Mutating a nanobody against a bacterial DnaJ domain-containing protein

The target is a bacterial DnaJ domain-containing protein: MEFEDLREALDVFSLTGKASLQEIKARHRALVKRHHPDAGGSENDRIREINAAYQILLAYCRDYRFSFSREEFLEQRPEERLRQQFAQDPIWGG

The starting nanobody, numbered sequentially along its chain, is: DVQLVESGGGLVQPGGSLRLSCAYSGSSYRRIGMDWYRQAPGKERELVAGIFFFRSSNADSTNYADSVKGRFTISRDSAKNTVYLQMNSLKPEDTAVYYCNAKLYSSYGEEEYWGQGTQVTVSS

Predicted structure:
Amino acid sequence: MEFEDLREALDVFSLTGKASLQEIKARHRALVKRHHPDAGGSENDRIREINAAYQILLAYCRDYRFSFSREEFLEQRPEERLRQQFAQDPIWGG
Amino acid sequence: DVQLVESGGGLVQPGGSLRLSCAYSGSSYRRIGMDWYRQAPGKERELVAGIFFFRSSNADSTNYADSVKGRFTISRDSAKNTVYLQMNSLKPEDTAVYYCNAKLYSSYGEEEYWGQGTQVTVSS
Repeated sequence: MEFEDLREALDVFSLTGKASLQEIKARHRALVKRHHPDAGGSENDRIREINAAYQILLAYCRDYRFSFSREEFLEQRPEERLRQQFAQDPIWGG
Repeated sequence: DVQLVESGGGLVQPGGSLRLSCAYSGSSYRRIGMDWYRQAPGKERELVAGIFFFRSSNADSTNYADSVKGRFTISRDSAKNTVYLQMNSLKPEDTAVYYCNAKLYSSYGEEEYWGQGTQVTVSS
């Protein structure tokens, strides 16, 4: 998979920043619903494009190598980062 | 410029099989729709099967007309720039001229190209 194919798949989904897998799945459902023939959509080719782009995004996510470090965990969980910050503060953390 | 070359048509008995090929060349586009249409005498051209893919992706989106589901399979070989239609369990009503169609997508819009057609005849 070349980066430009990933870039174009993101363009199909109008994704410009970070997104969770759940956000990608939700966007897919919305795009399919909008372009479905039963909903008055006239672009069956558009649904095929959306589905192909979706498979690229899923493949990227499926093969993503996560970090399981404390630093990455806290980066994804701002409330836990704040909780640990207070625990280290001598006045508040005790 | 894009060129489409179809092959594999012919005469076959009911229940038989044929494999159509559509070779394409001359495209740098990354978002590619390749479809097979057919047209029988006196009838409108109808979509048979389609495949949509990104040029360097292994993930394809396929679709089929209800009348051919379970009997026809569309696939591709990206190394050969070729799309295939495997037609099994052929029936007389499958008799038609089969056309390869390419739709190429970019930020500037889409382009569409048609092959010249290949005859498929299913008759005893």

All structures and effects described here come from computation, and none was measured.

Is the S56→R mutant predicted to retain, exceed or fall short of the starting nanobody's binding? It falls short. The mutation puts a long, positive side chain in place of a small polar one in CDR2, the second binding loop. Neither version can be placed reliably on the target, so contacts cannot explain the difference. The starting design remains the parent, meaning the best design so far, from which each mutant is made.

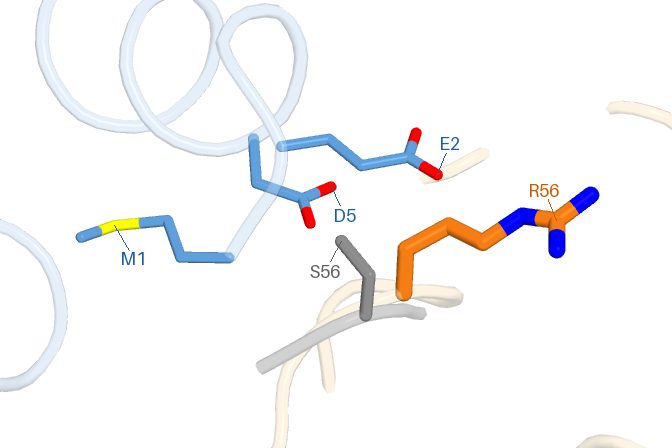
S56→R is shown near target M1, E2 and D5, with the old side chain gray, the new one orange and target residues blue. Each close-up shows one of several predicted models, with close polar atoms joined by dashes; only those that persist from model to model count as bonds in the text.

Does predicted binding rise after R30→V/S56→Y/S107→H? Yes, it rises, and this mutant becomes the parent. The nanobody now takes up a defined position. V30 in CDR1 rests against target E4 and E8. Y56 lies against target E2 and D5, with backbone hydrogen bonds to target M1 and D5, while H107 in CDR3 has no consistent partner. The valine and tyrosine may help by covering the carbon portions of these acidic side chains, though no single mutation can be credited.

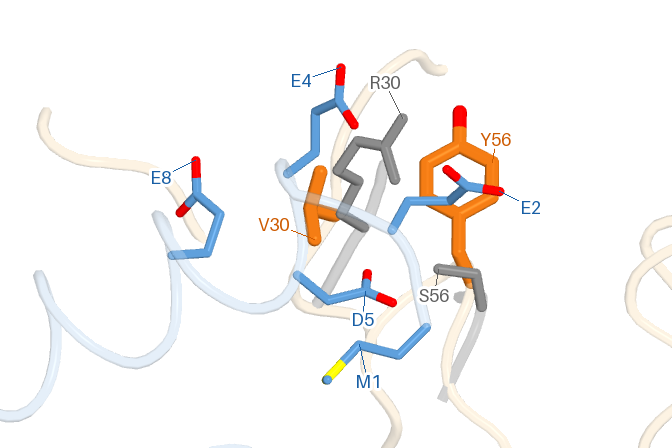
S56→Y and R30→V are shown with target M1, E2, E4, D5 and E8.

Would you expect K103→R to loosen the nanobody's hold? No, it tightens the modelled hold and is carried forward. In CDR3, both lysine and arginine form a salt bridge with target D45, and nanobody Y105 now also packs against that aspartate. Arginine's broad, flat charged group may organize this patch better, despite lying near the positive target R48.

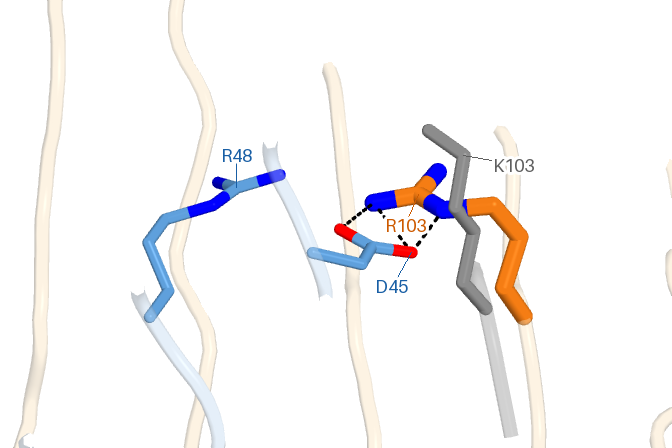
K103→R is shown with target D45 and R48.

Briefly, what does R31→N/F52→L do to predicted binding? It impairs it severely. In the parent, R31 in CDR1 touches target V12 and forms salt bridges with target E8 and E49, while F52 in CDR2 lies across target D45, R48 and E49. The mutant has no reliable placement, which could reflect the lost charge, the lost ring or both.

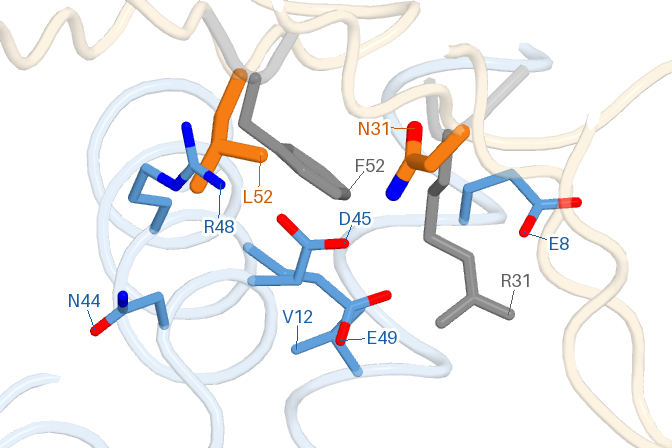
R31→N/F52→L is overlaid on the parent's pose, with target E8, V12, D45, R48 and E49.

Is predicted binding impaired by F54→G/R55→N? Yes, heavily. The parent's F54 in CDR2 nestles between two helical stretches of the target, touching D5, E8 and A9 on one and A52, A53 and I56 on the other. Nanobody R55 only grazes target D5. Removing the ring is therefore the likelier reason that the mutant finds no clear position.

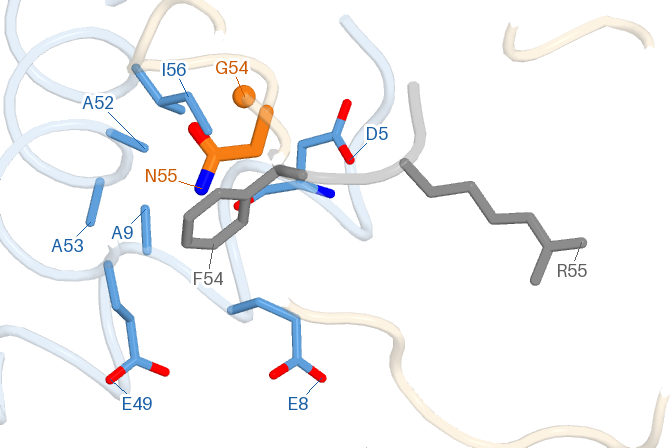
F54→G/R55→N is overlaid on the parent's pose, with target D5, E8, A9, A52, A53 and I56.

If V30→S/Y105→F is introduced, what happens to binding? Predicted binding decreases sharply, and the docking becomes uncertain. Serine offers less nonpolar surface where V30 meets target E4 and E8. Phenylalanine keeps the ring of Y105 but lacks the hydroxyl that can hydrogen-bond to target D45. Either loss may matter.

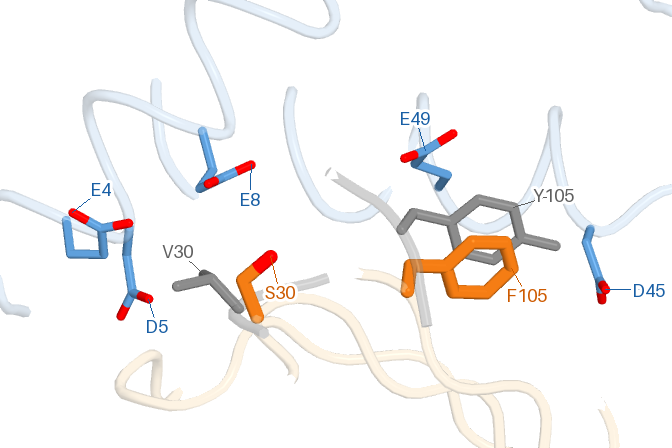
V30→S/Y105→F is shown with target E4, E8, D45 and E49.

Is D35→Q/R103→W predicted to retain, exceed or fall short of the parent's binding? It falls far short. Nanobody D35 in CDR1 pairs with target R48, and nanobody R103 with target D45. Both replacements are neutral, so the loss of two neighboring salt bridges may explain why no dependable complex emerges.

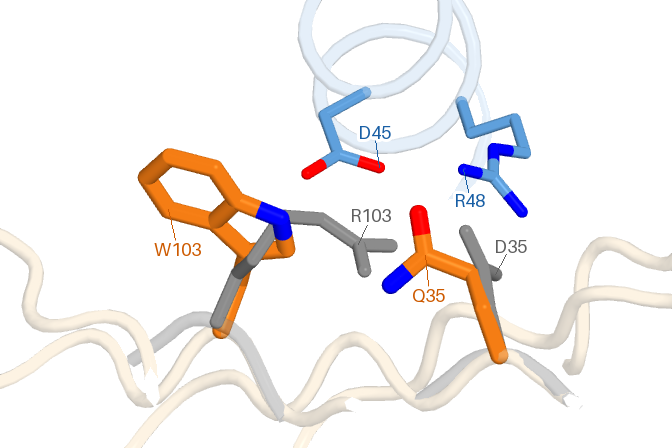
D35→Q/R103→W is overlaid on the parent's pose, with target D45 and R48.

Does predicted binding rise after F54→H/Y56→M? No, it falls steeply, leaving no clear binding arrangement. Histidine brings polar nitrogens to the site where F54 meets the nonpolar target A9, A52, A53 and I56. Methionine replaces the flat ring beside target E2 and D5 with a flexible chain. Both could weaken the packing of CDR2.

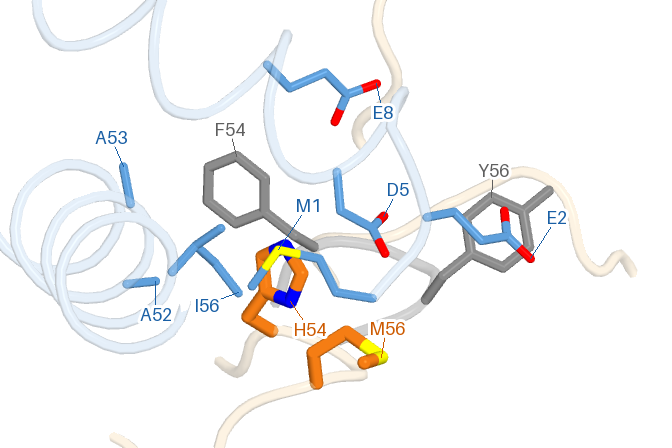
F54→H/Y56→M is shown with target M1, E2, D5, A52, A53 and I56.

Would you expect F52→H to loosen the hold? Yes, the modelled hold loosens greatly, and the nanobody no longer settles in a defined place. A polar ring might seem suited to the charged target D45, R48 and E49. This single mutation suggests instead that their carbon segments pack better against the larger, nonpolar phenylalanine.

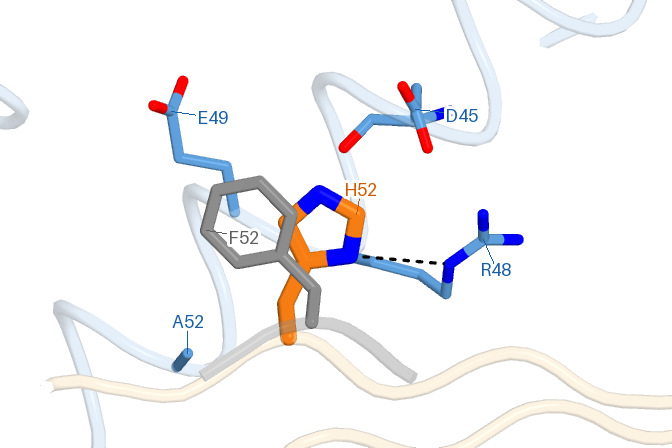
F52→H is shown with target D45, R48, E49 and A52.

In short, how does G33→A/I51→V affect predicted binding? It improves it, and both mutations join the parent. In CDR1, G33 has no lasting contact, whereas A33 brushes target D45 and R48. Nanobody position 51 in CDR2 only grazes target R48 before and after, and R103 loses its packing against target D45. These contacts do not explain the gain, although alanine might stiffen its loop.

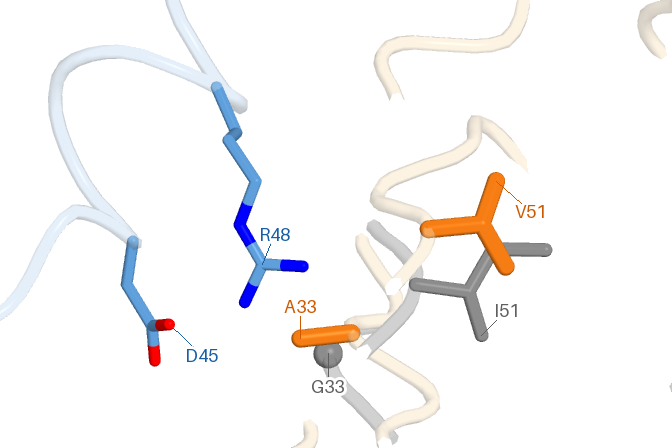
G33→A/I51→V is shown with target D45 and R48.

Is predicted binding impaired by A33→I/R55→N? Yes, severely, and the mutant cannot be placed with confidence. A33 already reaches target D45 and R48, so a bulky isoleucine may crowd their salt bridges to the nanobody. Losing the charge of R55 near target D5 could also contribute.

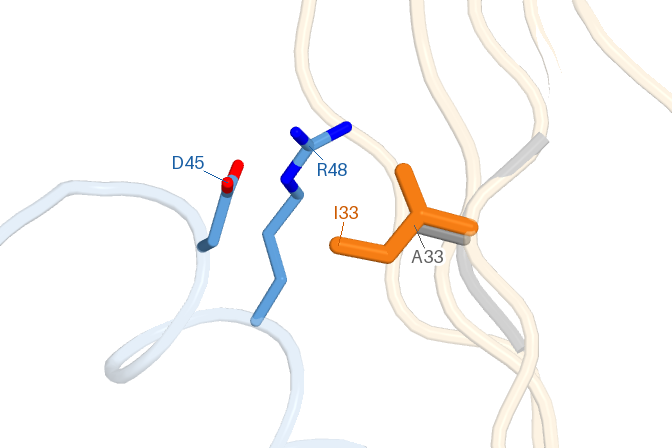
A33→I is shown with target D45 and R48.

What happens to binding if F52→R/Y56→K is introduced? Predicted binding decreases greatly. The parent's F52 rests on target R48 and E49, and its Y56 on target E2 and D5. Positive side chains look complementary to the acidic residues here, yet no convincing complex results. The rings may offer packing that charge cannot replace, and the new arginine may repel target R48.

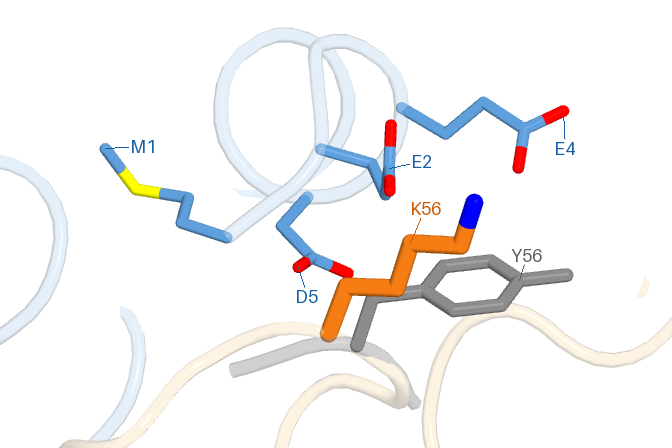
Y56→K is overlaid on the parent's pose, with target M1, E2, E4 and D5.

Does F54→G/Y56→L retain, exceed or fall short of the parent's predicted binding? It falls far short, with no settled position. Glycine leaves nothing to fill the space F54 occupies between the target helices. Leucine is nonpolar but lacks the flat face that Y56 can present to target E2 and D5, which may add to the loss.

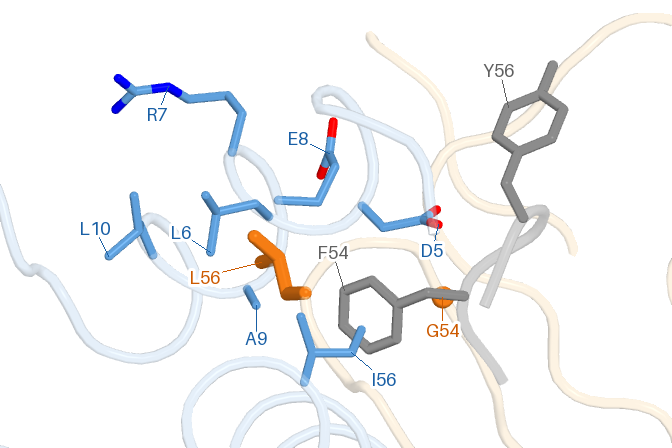
F54→G/Y56→L is overlaid on the parent's pose, with target D5, E8, A9 and I56.

Does predicted binding rise after D35→W/Y105→T? No, it falls sharply, and the placement becomes unreliable. Tryptophan puts neutral bulk where D35 forms its salt bridge with target R48. Threonine keeps a hydroxyl but is probably too short to reproduce the hydrogen bond and packing of Y105 with target D45.

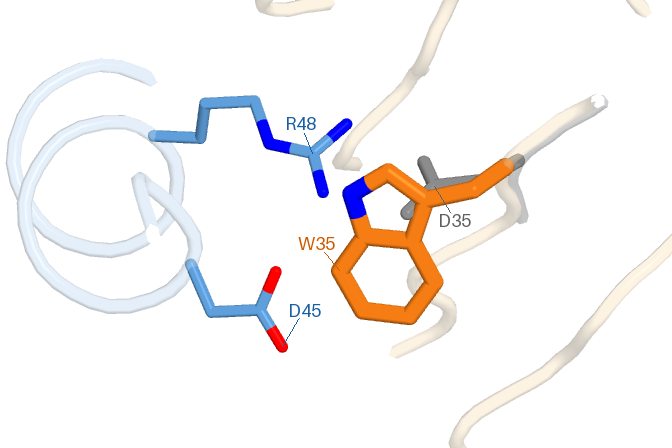
D35→W is overlaid on the parent's pose, with target D45 and R48.

Would you expect G109→D/E110→R to loosen the hold? No, it tightens the modelled hold, and this mutant becomes the parent. Neither CDR3 position contacts the target consistently, before or after. Elsewhere, nanobody R31 gains a salt bridge with target D11, and R103 regains its packing against target D45. The benefit seems indirect, perhaps arising from a change in loop shape.

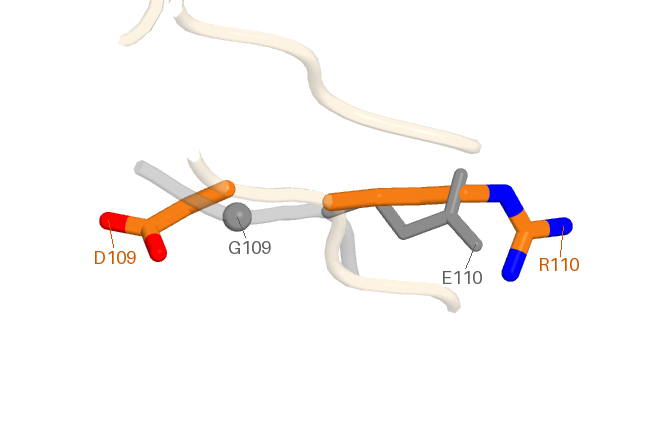
G109→D/E110→R is shown with no target residue close enough to draw.

Briefly, what does F54→H alone do to predicted binding? It impairs it severely, and the defined docking is lost. Histidine is aromatic too, but smaller and more polar than phenylalanine. With nothing else changed, the result suggests that the patch formed by target A9, A52, A53 and I56 needs a sizeable nonpolar partner.

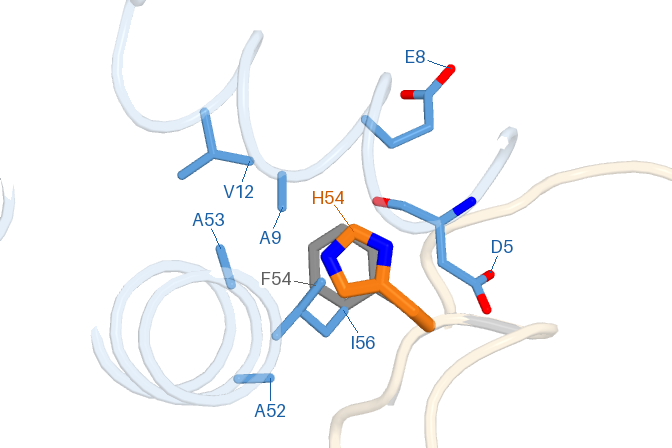
F54→H is overlaid on the parent's pose, with target A9, V12, A52, A53 and I56.

Is predicted binding impaired by F52→Y/R103→Y? Yes, heavily. Y52 keeps the packing against target R48 and E49 and adds a hydrogen bond to the latter. Y103, however, only skims target D45, and the salt bridge is gone. Nanobody N63, Y105 and H107 also lose their packing against target R48, D45 and D11, respectively. The new hydrogen bond apparently cannot offset these losses, though the two mutations are not separated here.

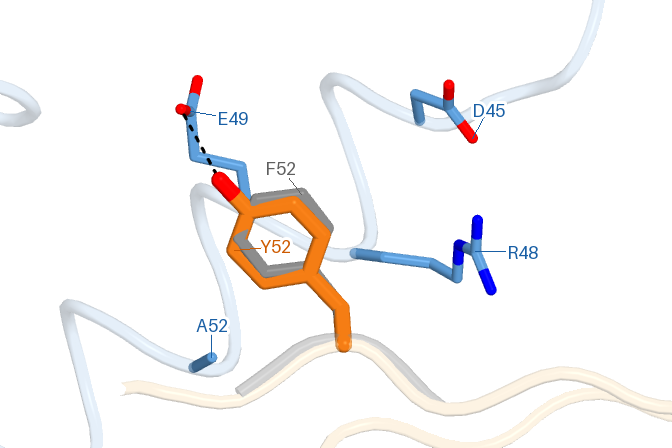
F52→Y is shown with target D45, R48, E49 and A52.

If D35→S/F54→L/A59→L is introduced, what happens to binding? Predicted binding decreases steeply, and no trustworthy arrangement remains. Serine cannot form the salt bridge with target R48, and leucine lacks the shape of the F54 ring between the helices. The other leucine adds bulk where nanobody A59 in CDR2 meets target Q55. Any of the three could be responsible.

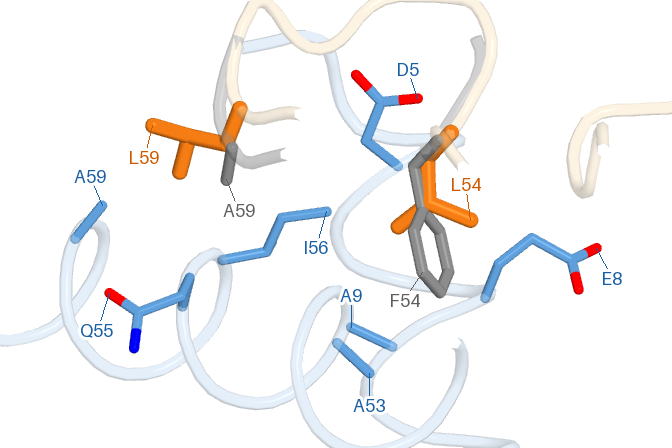
F54→L and A59→L are shown with target D5, E8, A9, A53, Q55 and I56.

Is F52→Y/F54→K/Y56→R predicted to retain, exceed or fall short of the parent's binding? It falls far short and has no clear docking. All three mutations alter CDR2 rings that pack against the target. Although the acidic target E2, D5 and E8 are nearby, lysine would also bring a charge against target A9, A53 and I56, which is probably costly.

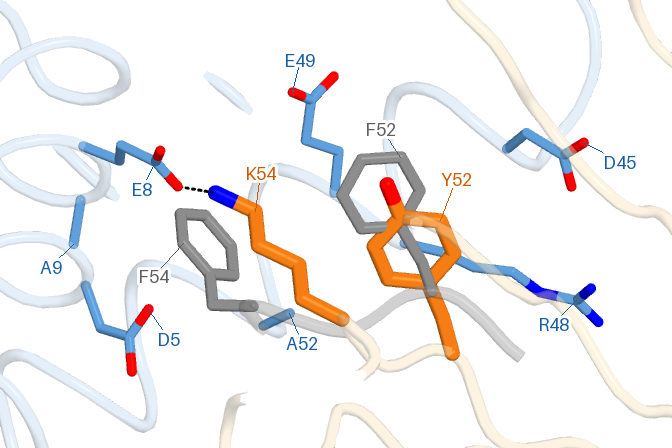
F54→K and F52→Y are shown with target D5, E8, A9, R48, E49 and A52.

The best design overall carries R30→V/G33→A/I51→V/S56→Y/K103→R/S107→H/G109→D/E110→R. It is predicted to bind far better than the starting nanobody, with moderate confidence in the modelled interface. Its sequence is: DVQLVESGGGLVQPGGSLRLSCAYSGSSYVRIAMDWYRQAPGKERELVAGVFFFRYSNADSTNYADSVKGRFTISRDSAKNTVYLQMNSLKPEDTAVYYCNARLYSHYDREEYWGQGTQVTVSS

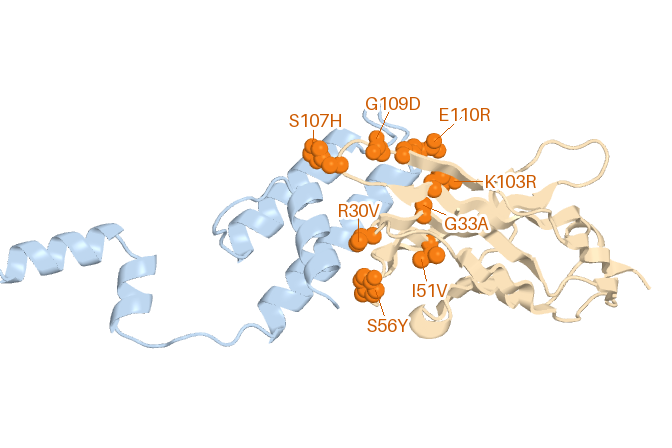
The whole final complex is shown with the target pale blue, the nanobody pale orange and the side chains that differ from the start as orange spheres.

The predictions favor a binder with three aromatic side chains in CDR2: F54 between the target helices, F52 against target R48 and E49, and Y56 along the target's N-terminus. The evidence is clearest for the two phenylalanines, since histidine alone at either position causes a large predicted loss.

Around these rings, the predictions favor matched charges and hydrogen bonds. Nanobody R31 pairs with target E8, D11 and E49, and H107 hydrogen-bonds to target D11. Target R48 is held by nanobody D35 and framework N63, and target D45 by nanobody Y105 and R103, where arginine does better than lysine. Compact nonpolar residues at nanobody positions 30, 33 and 59 complete the surface, though none is tested alone.

The changes to avoid, by these predictions, are replacing the rings with small, polar or charged side chains, neutralizing the salt bridges, and probably adding bulk at nanobody positions 33 and 35. Although this face of the target is acidic, positive charge appears useful where it meets a specific partner without displacing a well-packed ring.